Target, a RidA family protein from Sphingomonadales: MAALVGALGLSAGAWAGPVEYYPTGAPPSARPFSEAVRVDDILYLSGEIGTTESGALASGGLPGEARQVMENIGAKLRKRGLGFDDVFKCTVMLADITRWAEFNAVYINYFKPGRLPARSAFGANGLALGAAVELECSAKFPD

Starting binder, a nanobody (VHH): QVQLQESGGGLVQPGGSLRLSCAASGTIIKDTIMGWYRQAPGKERELVASIGTNGNTFYAESVEGRFTISRDNVKNTLYLQMNSLKPEDTAMYYCRDLIRGSWGQGTQVTVSS

Folding the sequences together gives this model.
Amino acid sequence: MAALVGALGLSAGAWAGPVEYYPTGAPPSARPFSEAVRVDDILYLSGEIGTTESGALASGGLPGEARQVMENIGAKLRKRGLGFDDVFKCTVMLADITRWAEFNAVYINYFKPGRLPARSAFGANGLALGAAVELECSAKFPD
Amino acid sequence: QVQLQESGGGLVQPGGSLRLSCAASGTIIKDTIMGWYRQAPGKERELVASIGTNGNTFYAESVEGRFTISRDNVKNTLYLQMNSLKPEDTAMYYCRDLIRGSWGQGTQVTVSS
């Protein structure tokens, strides 16, 4: 009699899913990038500048734009069931690196002291729409 | 209109302490990002400390461990406790609402050796 060999050892929910691309909602000819991409349990957000719902940069200079950048990132995280506590890496691009401290004064308000992301910050020759700051962050989905 | 009034500056010897105050009206300081800036002669204003809506603080490296920003939300007043003062801390100190961009008139701190 041939022994029946059942499939054993499969864990429900234990395999890596495909790469998921979350669209901006604009046609690719206008915005040739995703809003975010998920690879396994990591969410990679596209860089954000401080645009409001109207598409214009927020007023108030670097502090005002920085606040809007953080709000825009927060909204993108919430779409995926995440928050700033899930962010582990950010890259800061500043039009004027000498104003790094003013960016930090806004940025730090979105994180708990023990949960600051890994970070790089640098000056750039220019940013889209003449923005003062652009921020790119990545987050981890909880297990 | 936002109005910010600094006080508590003065002349102090190196190693001394001062406490600056900033009385605010026309803004609720717990609902915004408040900061202390300083401007030494011939220099641009620089942020030295800030406190945000969730109470998180930021300090410039040059003052970390010596200065403490705090606020009294009942009195709507911002503070800067400055300890272990050095001659390089000599500057005009300004209170600011970073989001609205409003400035106080400043209070002079002079650390003379």

The site lies mainly on two helical stretches of the target, around R67 and from A101 to N109. The binder's I33, in CDR1, rests against target V106 and N109. In CDR2, G52 and N54 hydrogen-bond to target N109, N56 bonds to the backbone of I108 and F111, and F58 lies against A101 and N104. Framework residue L47 touches target A101, while Y37 hydrogen-bonds to E102. In CDR3, R96 forms a salt bridge with target E102, and I99 leans on R67.

Numbering is sequential along each chain and follows no antibody scheme. Every structure and outcome here is computed, and none is measured.

## Step 1: positions 33 and 98

With I to S at position 33 and L to M at position 98, predicted recognition of the target is far poorer than in the starting design. The variant has no reliable pose. Serine removes most of the nonpolar side chain that met target V106 and N109, whereas L98 only grazes P63 and A105. The loss at 33 is a plausible cause, but the mutations are not separated.

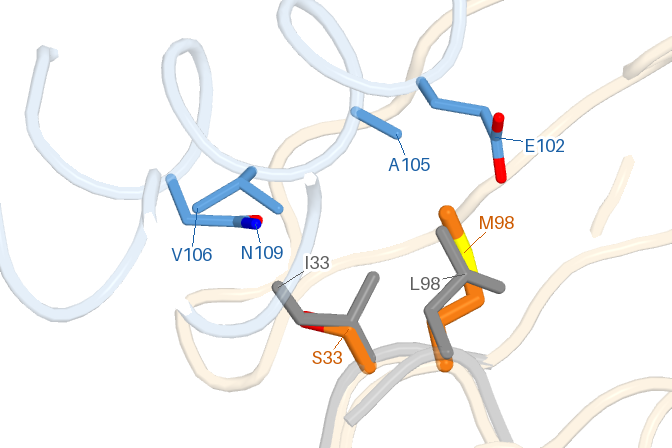
I to S at 33 and L to M at 98, laid onto the earlier pose near target E102, A105, V106 and N109, with old side chains gray, new ones orange and target residues blue. In every panel, a dashed line is a polar contact in that particular model; only those that persist from model to model count as bonds in the text.

## Step 2: position 33

The predicted affinity conferred by I to M at position 33 falls far below that of the starting design. Methionine is still hydrophobic, yet the binder no longer docks convincingly. This suggests that target V106 and N109 suit the compact, branched shape of isoleucine.

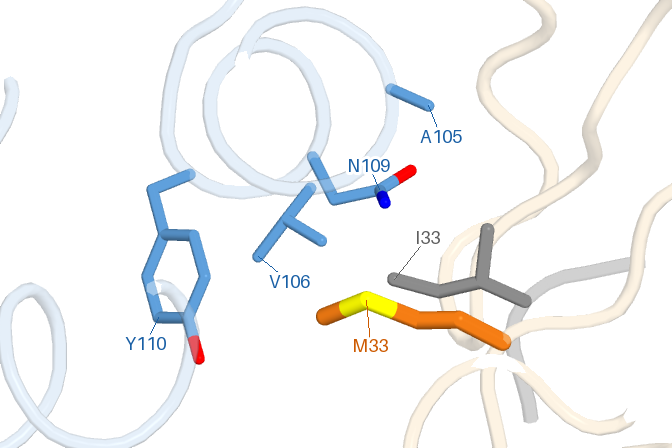
I to M at 33, near target A105, V106, N109 and Y110.

## Step 3: positions 54 and 98

Once N to T at position 54 and L to W at position 98 are made, the modelled interaction is severely undermined. No dependable pose emerges. Threonine may be too short to keep N54's hydrogen bond to the backbone of target N109, and tryptophan may crowd P63. Either could be responsible.

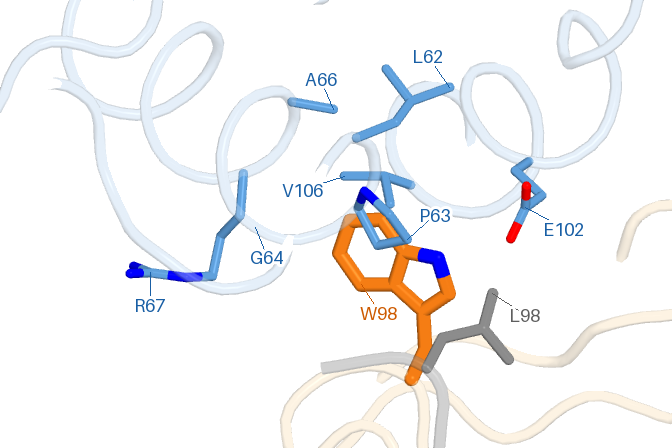
L to W at 98, laid onto the earlier pose near target P63, R67, E102 and V106.

## Step 4: position 56

N to L at position 56 is predicted to be highly detrimental to binding, and the binder's placement becomes uncertain. N56 touches target I108 and hydrogen-bonds to the backbone of I108 and F111. Leucine cannot make those bonds, and its shape apparently offers nothing in compensation.

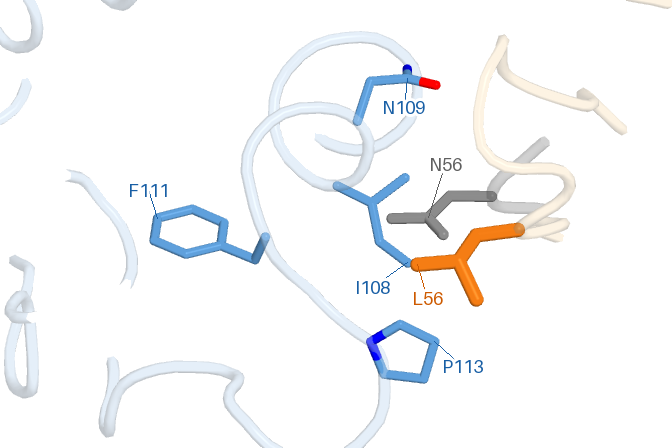
N to L at 56, near target I108, N109 and F111.

## Step 5: position 56

Following N to H at position 56, the target is expected to be bound far worse than by the starting design. Histidine can form hydrogen bonds, but it too leaves the pose unresolved. Its ring may be too bulky beside target I108.

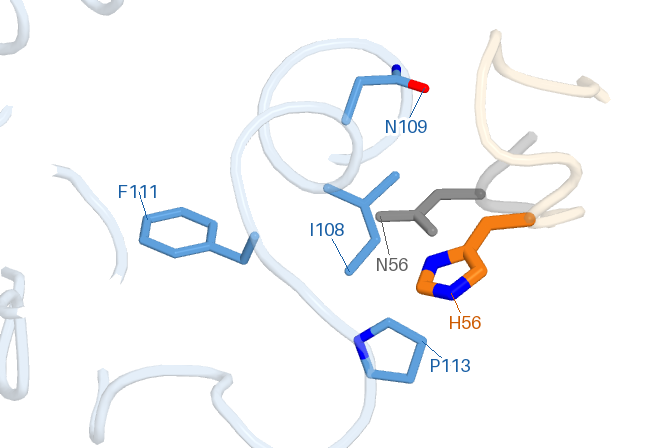
N to H at 56, near target I108, N109 and F111.

## Step 6: position 99

In the variant with I to P at position 99, predicted recognition improves, and this becomes the best design so far. Proline keeps the contact with target R67, and the other changes occur elsewhere. Binder R96 gains a hydrogen bond to the backbone of target G60 and L98 settles against P63, although N56 stops packing against I108. Proline restricts the backbone, so it probably holds CDR3 in a shape that fits this surface.

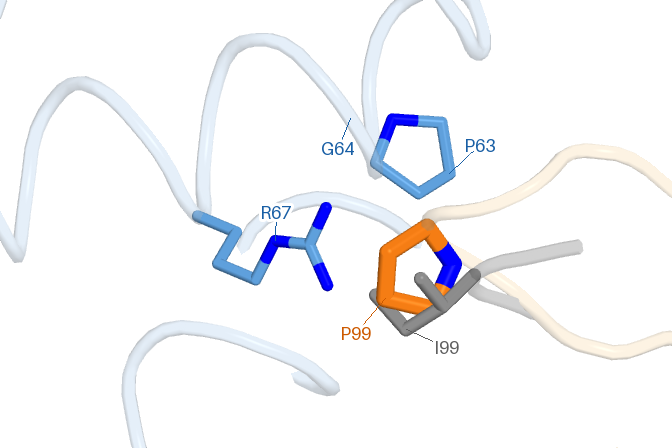
I to P at 99, near target P63, G64 and R67.

## Step 7: positions 50 and 58

The computed affinity conferred by S to F at position 50 and F to S at position 58 trails far behind that of the best design so far. No credible pose remains. A large ring replaces a serine that just reaches target A105, while the ring covering A101 and N104 disappears. Crowding, lost packing or both could explain the result.

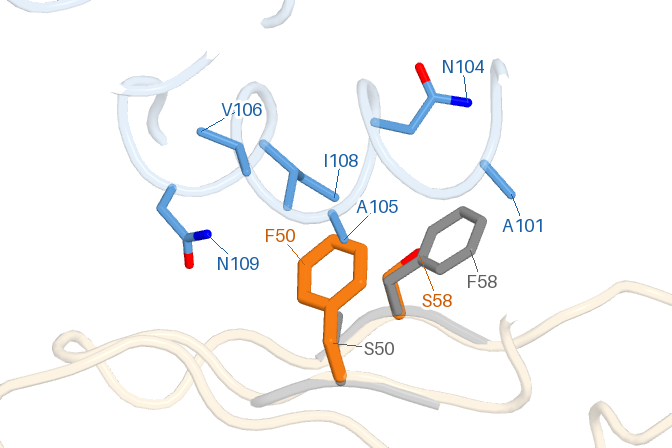
S to F at 50 and F to S at 58, laid onto the earlier pose near target A101, N104 and A105.

## Step 8: position 56

Once N to V at position 56 is made, the modelled interaction is strengthened, and V56 is carried forward with P99. A hydrogen bond to the backbone of target I108 gives way to hydrophobic packing against that residue, so the bond is dispensable. Valine may fit because it is shorter than leucine or histidine, although those were tried before P99 was present.

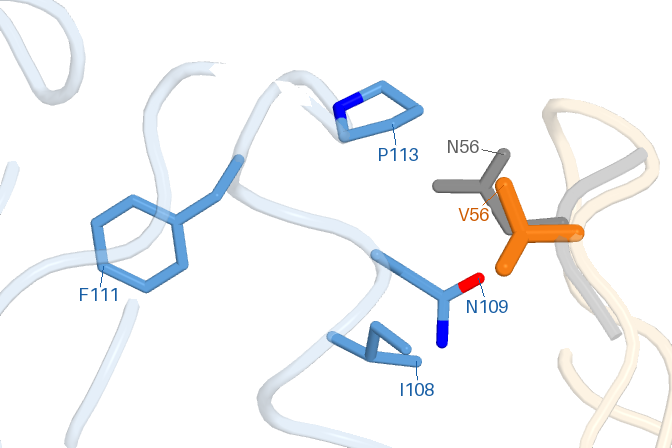
N to V at 56, near target I108, N109 and F111.

## Step 9: positions 54 and 99

Applied together, N to D at position 54 and P to I at position 99 are predicted to be very harmful to binding. The pose is no longer trustworthy. Aspartate adds a charge and lacks the amide that could donate a hydrogen bond to the backbone of target N109. Isoleucine undoes the favorable mutation beside R67, so the loss cannot be assigned to either alone.

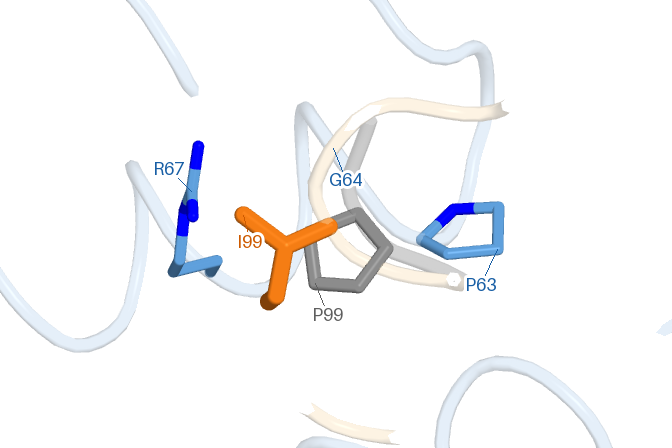
P to I at 99, laid onto the earlier pose near target P63, G64 and R67.

## Step 10: position 99

Following P to G at position 99, the target is expected to be bound much less well than by the best design so far. The binder finds no clear placement. Glycine has no side chain to set against target R67 and frees the backbone, consistent with a need for both contact and rigidity here.

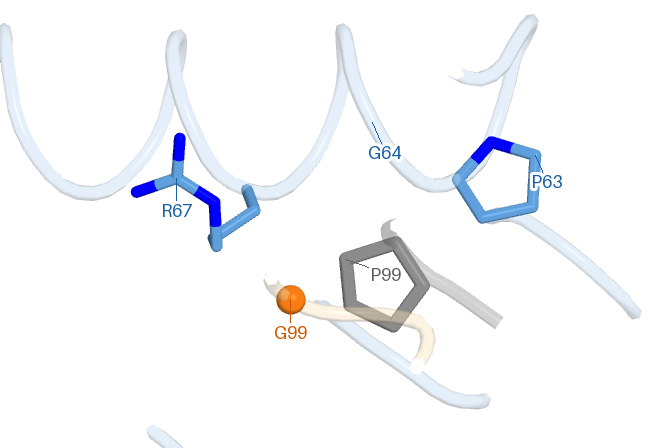
P to G at 99, near target P63, G64 and R67.

## Step 11: positions 53 and 58

With T to K at position 53 and F to L at position 58, predicted recognition improves, and both mutations join the best design so far. K53, like the threonine, only brushes target N109. L58 keeps the contact with N104 but trades A101 for I108, which binder V56 also touches. This shared hydrophobic patch may explain the gain, but neither mutation is tested alone.

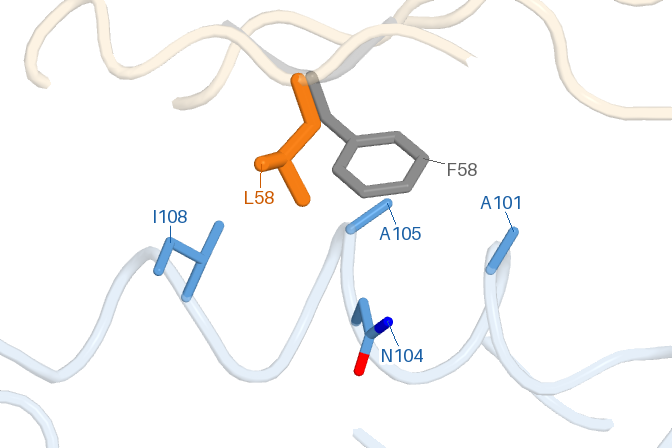
F to L at 58, near target A101, N104, A105 and I108.

## Step 12: position 52

The predicted affinity conferred by G to H at position 52 is far below that of the best design so far. In that design, G52 makes only slight contact with target N109. The variant has no reliable pose, perhaps because a ring cannot fit where CDR2 passes the helix.

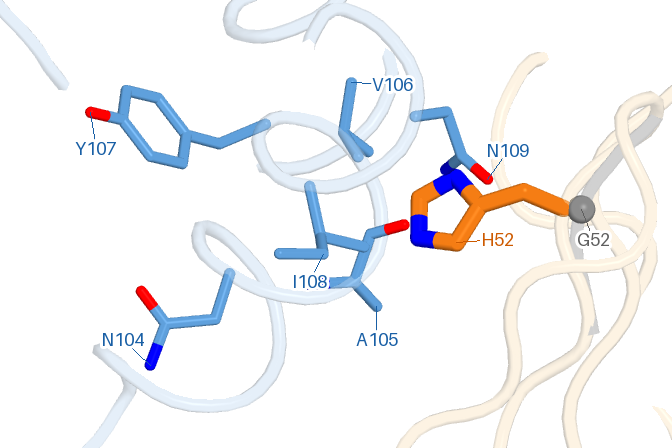
G to H at 52, laid onto the earlier pose near target A105, I108 and N109.

## Step 13: position 99

Once P to Y at position 99 is made, the modelled interaction is weakened. Tyrosine keeps the contact with target R67 and also reaches V106. However, binder R96 loses its hydrogen bond to the G60 backbone and its packing against P63. The added contact seems not to repay this disturbance of CDR3.

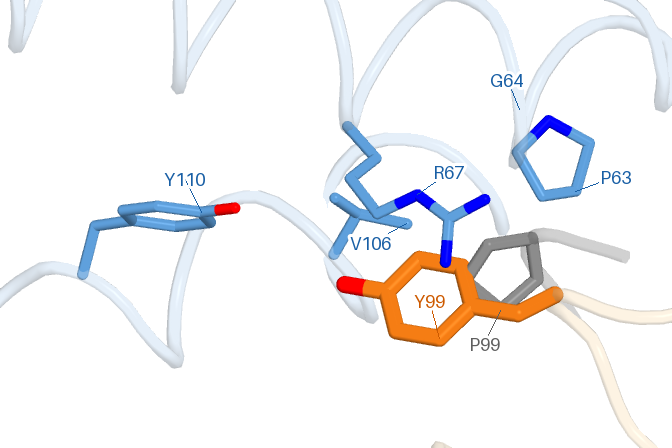
P to Y at 99, near target P63, R67, V106 and Y110.

## Step 14: positions 33 and 99

The combination of I to A at position 33 and P to I at position 99 is predicted to be strongly detrimental to binding. No convincing pose is found. Alanine is probably too small to cover target V106 and N109, and isoleucine removes the proline's constraint beside R67. Their separate shares are unknown.

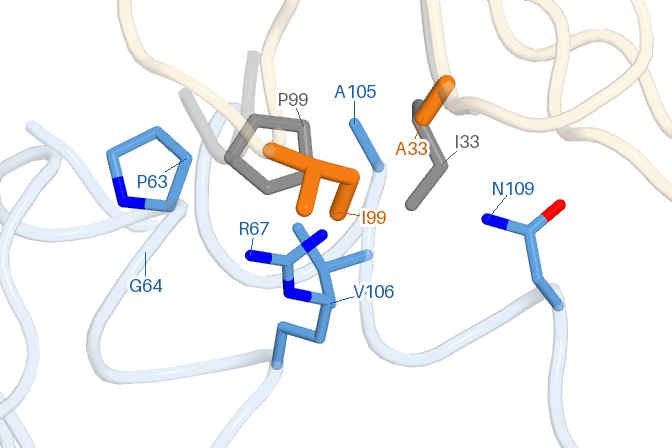
I to A at 33 and P to I at 99, laid onto the earlier pose near target R67, V106 and N109.

## Step 15: position 56

Following V to D at position 56, the target is expected to be bound far worse than by the best design so far. Packing against target I108 dwindles to a glancing contact with I108 and N109. Aspartate is small, but its charge is probably ill suited to a hydrophobic neighbor.

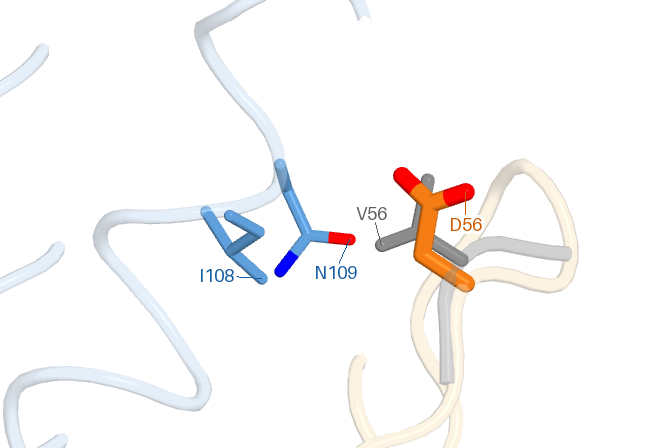
V to D at 56, near target I108 and N109.

## Step 16: position 99

In the variant with P to V at position 99, predicted recognition is much poorer than in the best design so far. Valine scarcely reaches target R67, and binder R96 again loses its contacts with G60 and P63. Since valine is close to proline in size, the backbone constraint is the likely difference. Tyrosine may lose less because it packs more extensively.

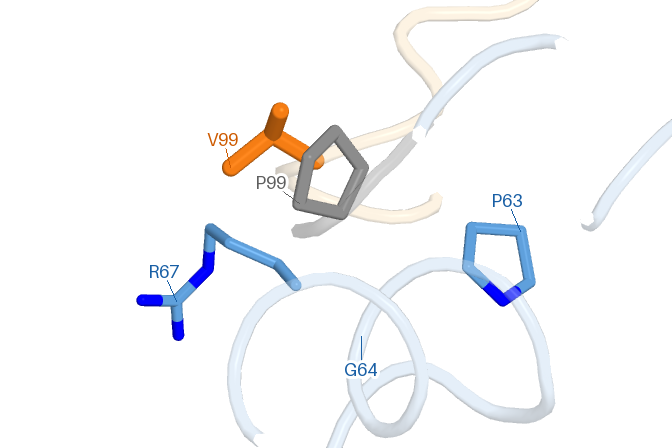
P to V at 99, near target P63, G64 and R67.

## The resulting design

The best design overall comes from step 11 and carries K53, V56, L58 and P99. It is predicted to bind far better than the starting design, with a confidently modelled interface.

Its sequence: QVQLQESGGGLVQPGGSLRLSCAASGTIIKDTIMGWYRQAPGKERELVASIGKNGVTLYAESVEGRFTISRDNVKNTLYLQMNSLKPEDTAMYYCRDLPRGSWGQGTQVTVSS

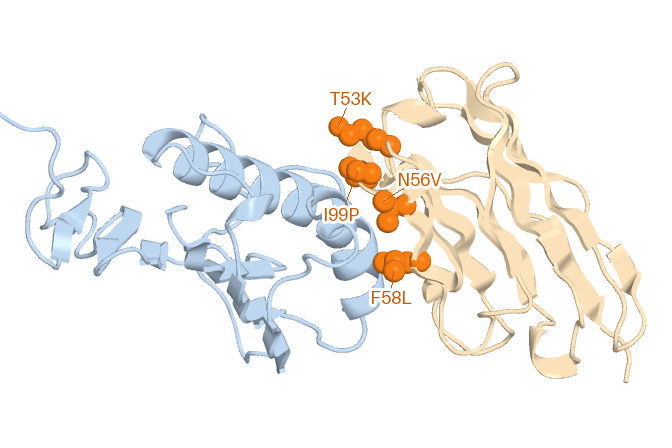
The whole final complex, with the target pale blue, the binder pale orange and the side chains that differ from the start as orange spheres.

The predictions favor compact, nonpolar binder side chains along the target helix: I33 against V106 and N109, V56 against I108, and L58 against N104 and I108. They favor proline at binder position 99, beside target R67, apparently because it positions L98 against P63 and R96 toward the G60 backbone. Target E102 anchors the polar contacts, accepting a hydrogen bond from binder Y37 and a salt bridge from R96, even though R96 lies near the like charge of target R99. Binder L47 rests on A101 and E102. Positions 37, 47 and 96 are never varied, so their importance is inferred from contacts alone.

The predictions disfavor methionine at binder position 33, a bulky ring at 52, larger or negatively charged side chains at 56, and every tested replacement for proline at 99. Shrinking I33, enlarging S50, replacing N54 or L98, and placing serine at 58 also fare badly, but only in paired mutations, so those warnings are less certain.